# Mutating a nanobody against an Actinoplanes WYL domain-containing protein

The starting design is a 121-residue nanobody aimed at a WYL domain-containing protein from Actinoplanes. Every structure and every judgment of binding here is computed rather than measured.

Target sequence: MRRGVGEATWRYRARVVVEAPADHVRSRLPIPVDVEELGEQRCAFSPGSDHPEMLALYPGMLGADFTVAGAPEVVAVLDRLADRYRRASDASHGRL

Starting nanobody: QVQLQESGGGLVQAGGSLRLSCAASGRAFLFLDLGWYRQAPGKERELVATINPFGSTNYADSVRGRFTIARDNAKNTVYLQMNSLNPEDTAVYYCNAILRHINRPEYYDYWGQGTQVTVSS

Here is the predicted structure of the unmutated complex.
Amino acid sequence: MRRGVGEATWRYRARVVVEAPADHVRSRLPIPVDVEELGEQRCAFSPGSDHPEMLALYPGMLGADFTVAGAPEVVAVLDRLADRYRRASDASHGRL
Amino acid sequence: QVQLQESGGGLVQAGGSLRLSCAASGRAFLFLDLGWYRQAPGKERELVATINPFGSTNYADSVRGRFTIARDNAKNTVYLQMNSLNPEDTAVYYCNAILRHINRPEYYDYWGQGTQVTVSS
Repeated sequence: MRRGVGEATWRYRARVVVEAPADHVRSRLPIPVDVEELGEQRCAFSPGSDHPEMLALYPGMLGADFTVAGAPEVVAVLDRLADRYRRASDASHGRL
Repeated sequence: QVQLQESGGGLVQAGGSLRLSCAASGRAFLFLDLGWYRQAPGKERELVATINPFGSTNYADSVRGRFTIARDNAKNTVYLQMNSLNPEDTAVYYCNAILRHINRPEYYDYWGQGTQVTVSS
């Protein structure tokens, strides 16, 4: 195995506040991350990516409530995902 | 950590095809930027193809239309399908993976050991 370290600039950034301990976030994400502790049951991290969809995926993996502040493109992805999930859920409940 | 293992290289006649495979270890596969590079004797290593986590691809001009990169997330594997091979494609082909730090501008790259492709005239 060979590893190098370089630097890259991200096109999009967001700040994610998570209603869970910092170690919860570190253990759930399979990639390196810095997490800020905000309390025993609250933390934040500030992900970057060239793809705003990735910034929705990171918090989506956590299984905890979160809020996001970021570029309009990130918010737009979250809005589309919310609509998609709501439609999926409505279809399931509508079969009662 | 990510470990990469290439396979599928060999000797092929001009006009023929080969498919290279690269198996990646670890839990981070879905987040990897994956690629193939090649190095012919006496030349610098050059980009052949890349594929990002969302399936968006990029190709060197010399291979566009002949080579296809694909990822199989269920098998943690990236492929390079090489068609219409010519002797200029003779090189050692290397699998590459890039894992980016979530919040710092840092990244880590990983390389396989390479697999030889030889195209006979």

Residues are numbered sequentially along each chain, not by an antibody scheme. The nanobody's CDR3 makes most of the contacts. Its I102 sits in a hydrophobic pocket lined by target L29, I31, V33, F45, P47 and Y58, and its R104 forms a salt bridge with target D34. The loop then runs along the target's N-terminal strand, pairing backbone to backbone with G4, G6 and the adjoining A8. To one side, CDR1 and CDR2 rest against target P30, I31 and the helix carrying M54, Y58 and M61.

Each variant is made from, and compared with, the best design so far, which we call the reference.

## 1. I102V

Trimming the nanobody's pocket residue with I102V raises predicted affinity. Valine gives up target L29 but still touches I31, V33, F45, P47 and Y58, and keeps the backbone hydrogen bonds to P32 and G48. Nanobody N103 gains a hydrogen bond to the target's S46 backbone, while P105 and D109 each lose one. The smaller branched side chain may simply seat more comfortably. V102 is carried forward.

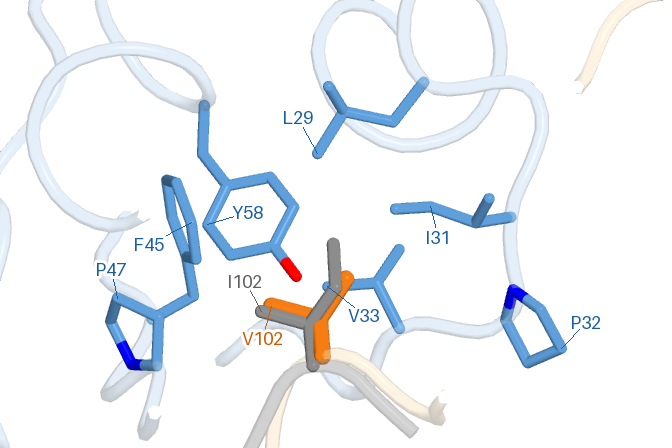
I102V among target L29, I31, V33, F45, P47 and Y58, with the old side chain gray, the new one orange and target residues blue. In every panel, a dashed line is a polar contact in that particular model; some don't hold up in repeat predictions, and the text doesn't count them.

## 2. L99H

With L99H in CDR3, predicted affinity is essentially unchanged. Histidine lies against target I31 just as leucine does, which suggests that this contact does not need a purely hydrophobic partner. The reference keeps L99.

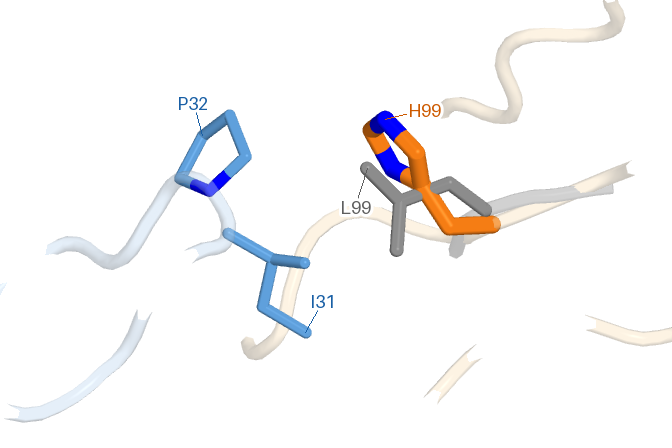
L99H beside target I31 and P32.

## 3. H101L

H101L, also in CDR3, sends predicted affinity sharply down. The histidine rests on target P32 and V33, but the leucine variant cannot be placed reliably on the target, so there are no new contacts to read. A flat ring able to hydrogen bond may suit this spot better than an aliphatic branch. H101 stays.

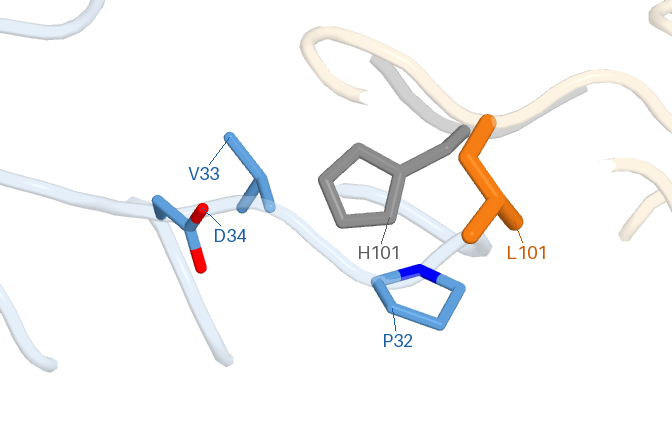
H101L with target P32, V33 and D34.

## 4. F31L and Y108Q

Predicted affinity falls when F31L in CDR1 is combined with Y108Q in CDR3. Leucine retains target P30, I31, L57 and M61 but misses M54 and Y58, and nanobody A28 comes against P30. Glutamine only grazes target R3 and G4, whereas the tyrosine lies on M1, R3 and P32. Both positions lose packing, so we cannot say which is responsible, and neither mutation is kept.

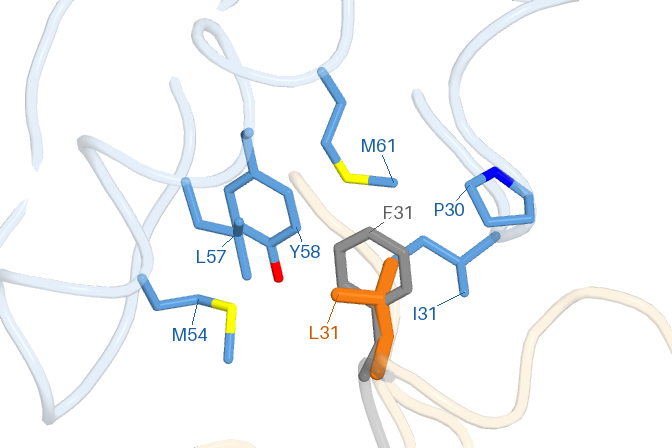
F31L against target P30, I31, M54, L57, Y58 and M61.

## 5. N103T

Next to the pocket residue, N103T brings a rise in predicted affinity. Threonine preserves the hydrogen bonds to target R13 and the D34 backbone. It drops the one to the S46 backbone, but adds one to the D34 side chain and packs against F45 and S46. Its hydroxyl and methyl seem well matched to a partly polar, partly greasy site. Nearby, nanobody H101 now bonds to the target's P32 backbone and P105 pairs with A8 again, although Y107 and Y108 lose some packing. T103 joins the reference.

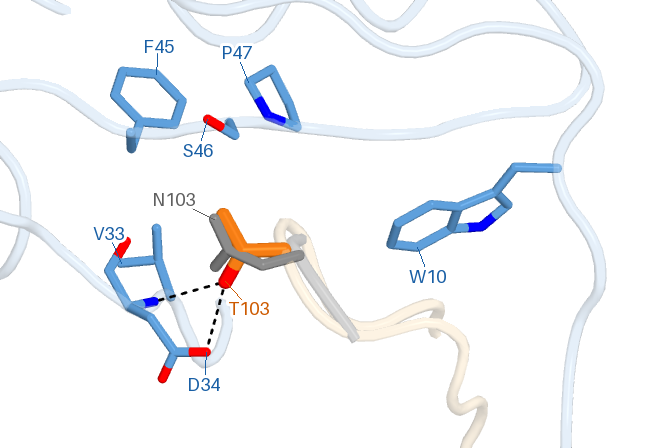
N103T near target W10, V33, D34, F45, S46 and P47.

## 6. R100P, Y108F and D109W

Together, the CDR3 mutations R100P, Y108F and D109W raise predicted affinity. The biggest change in contacts is at 109, where aspartate touches only target G4 and tryptophan spreads across R2 to V5, keeping the backbone pairing. With no side chain of its own, G4 plausibly leaves room for a broad ring. Nanobody F108 adds target P32 to its V5 contact, while P100, like the arginine, hardly meets the target. The credit cannot be divided, and all three are carried forward.

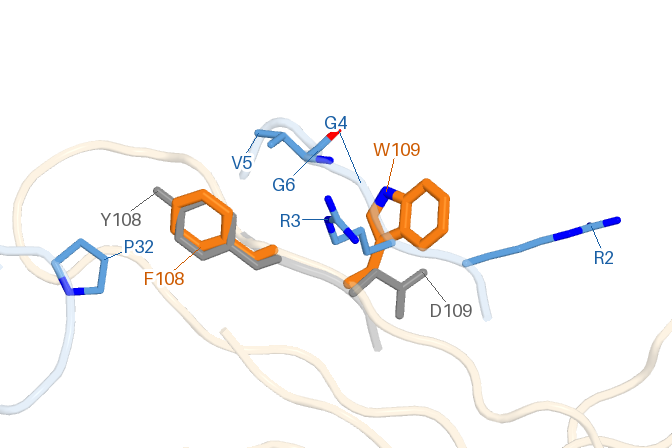
D109W and Y108F along target R2 to G6 and P32.

## 7. V102I, F108Y and W109D

V102I, F108Y and W109D restore three starting residues, and predicted affinity falls steeply. Isoleucine still fills the pocket, trading target P32 packing for L29. The strand looks more disturbed: nanobody Y108 leaves target V5, D109 loses the G4 pairing and merely brushes R2, and framework W111 comes off R2. That loosening is a likely contributor, though variant 1 also counts against isoleucine. The reference stands.

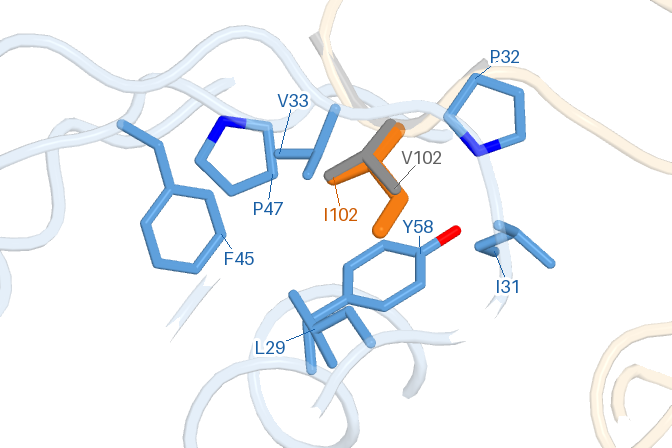
V102I within target L29, I31, P32, V33, F45, P47 and Y58.

## 8. T103P

A large fall in predicted affinity follows T103P, and no dependable pose emerges. Threonine hydrogen bonds to target R13 and D34 and packs on F45 and S46. Proline has neither a hydroxyl nor a backbone NH, and its ring may force the loop into an unsuitable shape. T103 is retained.

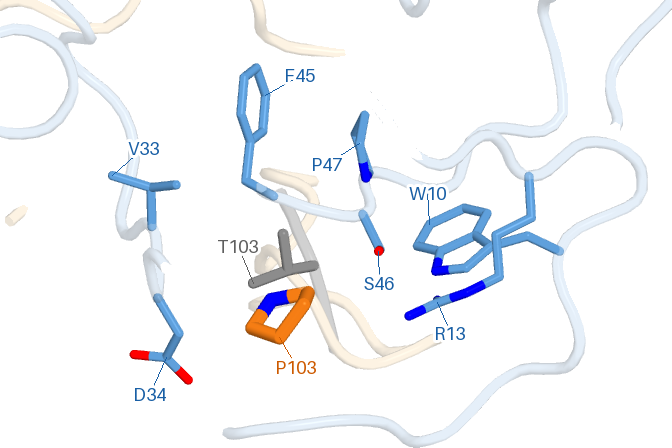
T103P with target R13, D34, F45 and S46 among its neighbors.

## 9. P100Y, P105V and Y107Q

The CDR3 combination P100Y, P105V and Y107Q lowers predicted affinity substantially. Y100 finds no stable partner. V105 touches target A8 and W10 but lacks proline's backbone bond to A8, and Q107 loses tyrosine's pairing with G6 and its packing on G6 to A8. Nanobody F108 and W109 also shed contacts. The loop appears to peel from the strand, which small gains in CDR1 and CDR2 do not offset. None of the three is kept.

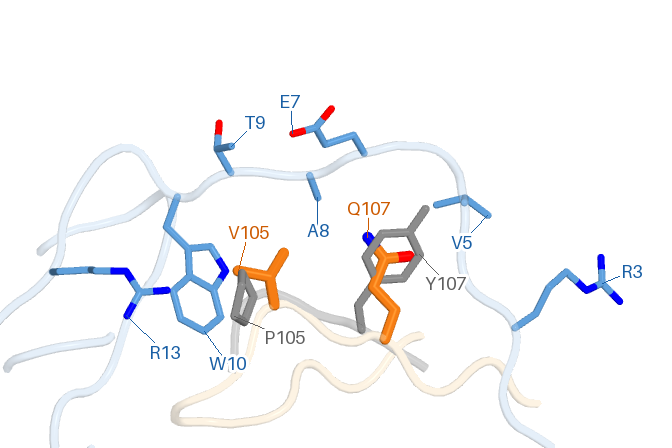
P105V and Y107Q near target V5, E7, A8 and W10.

## 10. A28F, P53Q and W109T

With A28F in CDR1, P53Q in CDR2 and W109T in CDR3, predicted affinity falls a long way. F28 settles onto target P30 and I31, and Q53 touches M54 as the proline does. Threonine, however, loses tryptophan's cover of R2 to V5 and the backbone bond to G4, and nanobody W111 again leaves target R2. Position 109 is the main suspect, although it is not isolated. The variant is set aside.

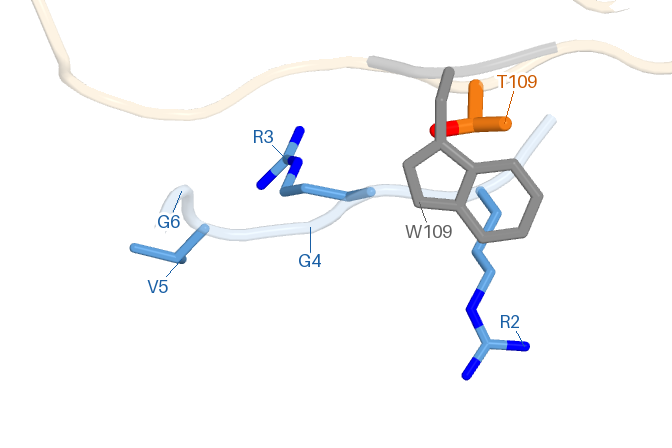
W109T beside target R2 to G6.

## 11. A28M and V102L

Pairing A28M with V102L lowers predicted affinity. Methionine is as marginal as alanine near target P30 and I31. Leucine keeps the backbone bonds at 102 but loses packing on target P32 and P47, and nanobody H101 loses its hydrogen bond to P32. Branching one carbon farther out than valine may fit the pocket less well and shift the neighbors. A28 and V102 remain.

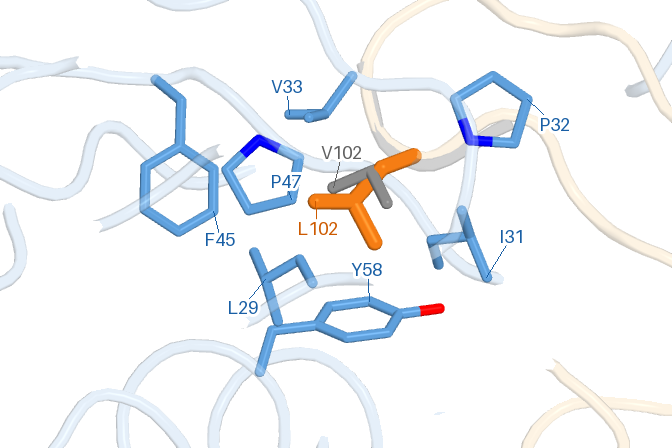
V102L in the pocket formed by target I31, P32, V33, F45, P47 and Y58.

## 12. R104Q, E106G and W109M

Predicted affinity drops heavily with R104Q, E106G and W109M, all in CDR3. No reliable pose is found, so we can only reason from what is removed: the charge that pairs with target D34, a lightly contacting glutamate whose replacement could loosen the loop, and the ring over target R2 to V5. Any of these could matter, and the reference is unchanged.

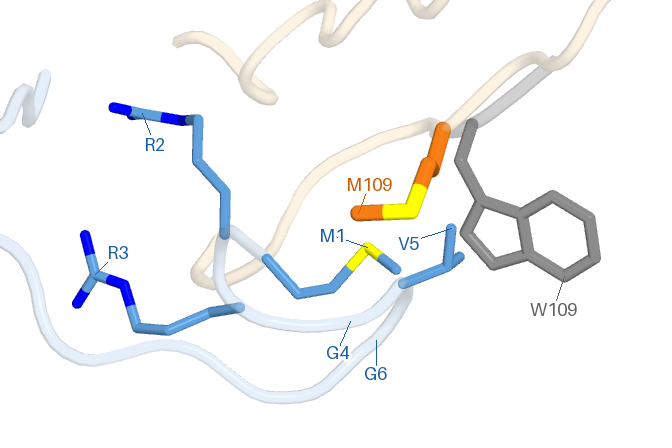
W109M with target M1 to G6.

## 13. F54Y, L99I and T103N

F54Y in CDR2, with L99I and T103N in CDR3, produces a large fall in predicted affinity. Y54 adds a hydrogen bond to the backbone of target M54, and I99 still touches I31. Asparagine keeps its bond to the target's D34 backbone but loses those to R13 and the D34 side chain, along with the F45 and S46 packing. This agrees with variant 5, though the other mutations may add to the cost. All three are discarded.

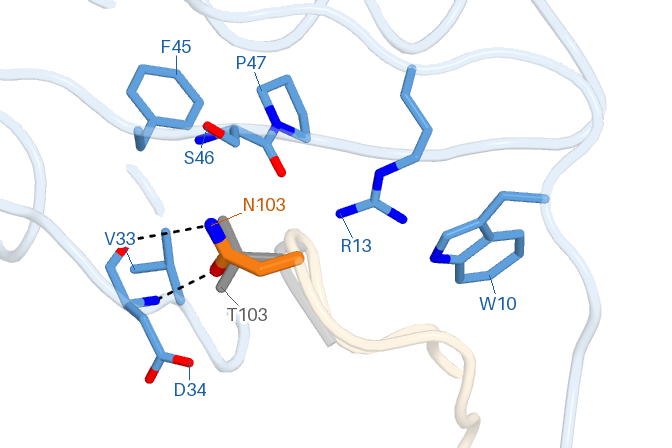
T103N near target R13, D34, F45 and S46.

## 14. Y110F

Y110F, at the end of CDR3, leaves predicted affinity about level. Either ring lies against target R3, so the hydroxyl appears dispensable. The reference keeps Y110.

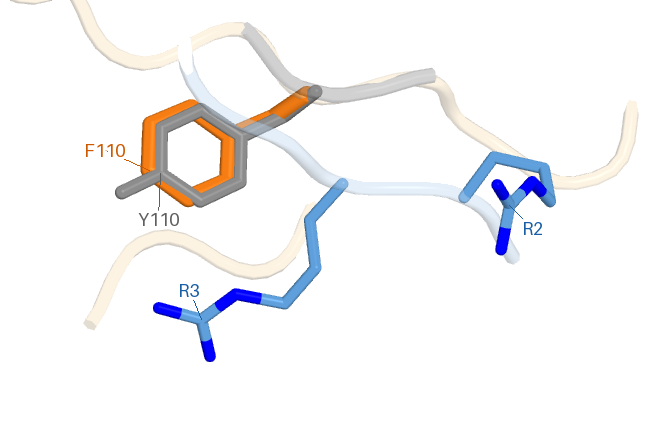
Y110F next to target R2 and R3.

## 15. F31L and L99H

When F31L and L99H are made together, predicted affinity rises. Leucine exchanges target Y58 for M54 while holding P30, I31, L57 and M61, and histidine stays on I31. Elsewhere, nanobody R27 gains a hydrogen bond to the target's S27 backbone, P100 closes onto I31, and framework Q113 reaches R2, hinting at a slight reseating.

On an earlier reference, L99H alone was neutral and F31L accompanied a fall. That casts suspicion on Y108Q in variant 4, but the background has changed, and neither mutation can claim this gain alone. Both are carried forward.

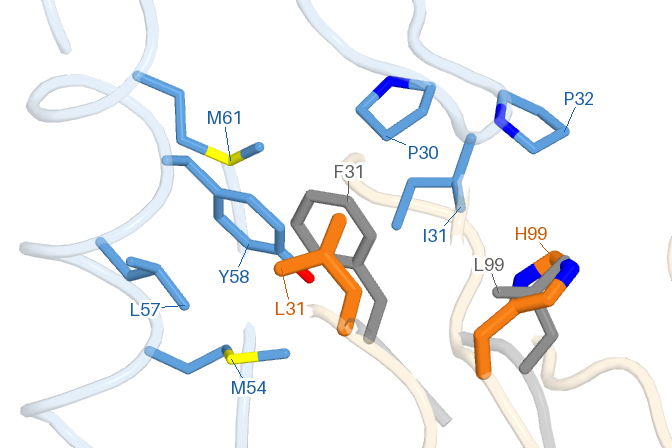
F31L and L99H with target P30, I31, P32, M54, L57, Y58 and M61.

## 16. V102L, P105W and Y107L

Under V102L, P105W and Y107L, predicted affinity falls sharply. The complex has no trustworthy pose, so contacts cannot explain the result directly. In the reference, these positions fill the pocket, rest on target W10 and pair with G6 and A8. Changing their shapes at once probably disrupts how CDR3 lies, and none of the mutations is adopted.

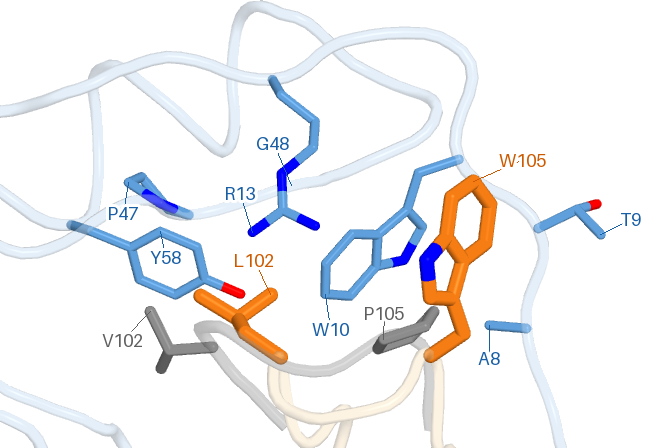
V102L and P105W, with the variant laid onto the earlier design's pose, near target A8, W10, R13, P47 and Y58.

## 17. A28V and F108L

A28V with F108L also brings predicted affinity far down. V28 packs on target I31, and nanobody E106 picks up V5. But where phenylalanine spans target V5 and P32, leucine only skims R3 to V5. As with glutamine in variant 4, losing the ring at 108 is a plausible cause, though both variants carry a second mutation. The reference holds.

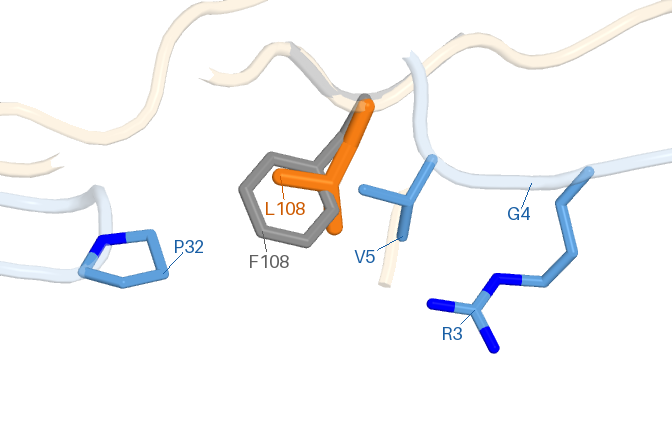
F108L between target R3 to V5 and P32.

## 18. V102I and W109D

Reverting with V102I and W109D causes a steep fall in predicted affinity. Isoleucine touches the same target residues as valine, so contacts reveal no penalty there. Aspartate hydrogen bonds to target G4 but loses all of tryptophan's packing from M1 to V5, while nanobody Q1 leaves R3 and F108 leaves P32. Backbone pairing alone seems a poor substitute for the ring, although isoleucine may share the blame. V102 and W109 stay.

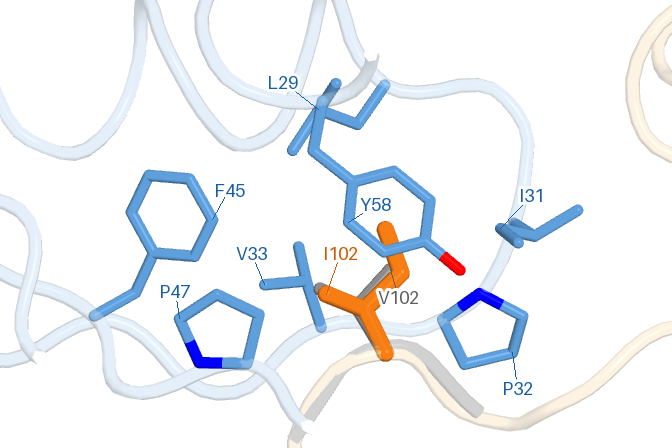
V102I surrounded by target L29, I31, P32, V33, F45, P47 and Y58.

## 19. R27P

R27P in CDR1 makes no appreciable difference to predicted affinity. Proline keeps the contact with target P30 and loses arginine's hydrogen bond to the S27 backbone, which therefore seems to be worth little. R27 is retained.

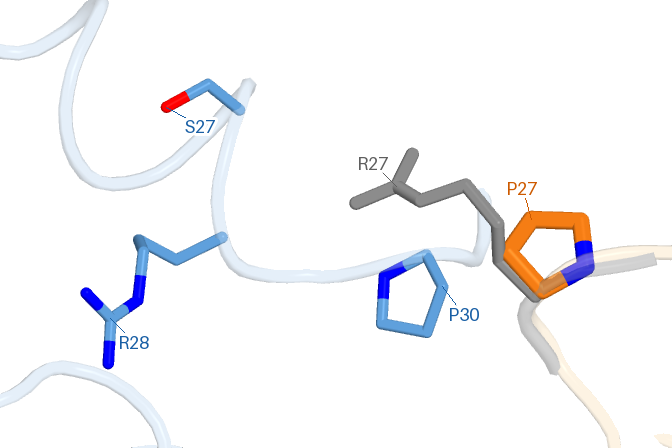
R27P near target S27, R28 and P30.

## What the target wants from a binder

The best design is variant 15, carrying F31L, L99H, R100P, I102V, N103T, Y108F and D109W. Its predicted affinity is far above that of the start, and its interface is modelled with confidence.

Final nanobody: QVQLQESGGGLVQAGGSLRLSCAASGRAFLLLDLGWYRQAPGKERELVATINPFGSTNYADSVRGRFTIARDNAKNTVYLQMNSLNPEDTAVYYCNAIHPHVTRPEYFWYWGQGTQVTVSS

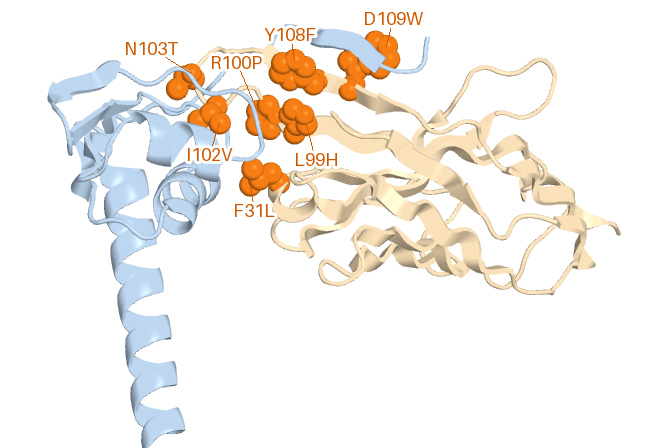
The final complex, with the target pale blue, the nanobody pale orange and side chains that differ from the start as orange spheres.

The predictions favor a CDR3 that occupies the hydrophobic pocket and lies flat along the target's N-terminal strand. At the pocket, they prefer a compact valine at nanobody 102, flanked by histidine at 101 and a threonine at 103 that both bonds to target D34 and packs on F45 and S46. Along the strand, they favor backbone pairing covered by rings: nanobody P105 on target W10, Y107 over G6 to A8, F108 between V5 and P32, and W109 across M1 to V5. The support for these, and for the salt bridge from nanobody R104 to target D34, comes from combined mutations and is less direct.

At the margins, the predictions accept leucine at nanobody 31 against the target's helix, and show little preference among the residues tried singly at 27, 99 and 110. They disfavor leucine at 101, larger side chains at 102, proline or asparagine at 103, and combinations that strip the rings from 107 to 109. Extra contacts in CDR1 or CDR2 never make up, in these models, for a looser CDR3.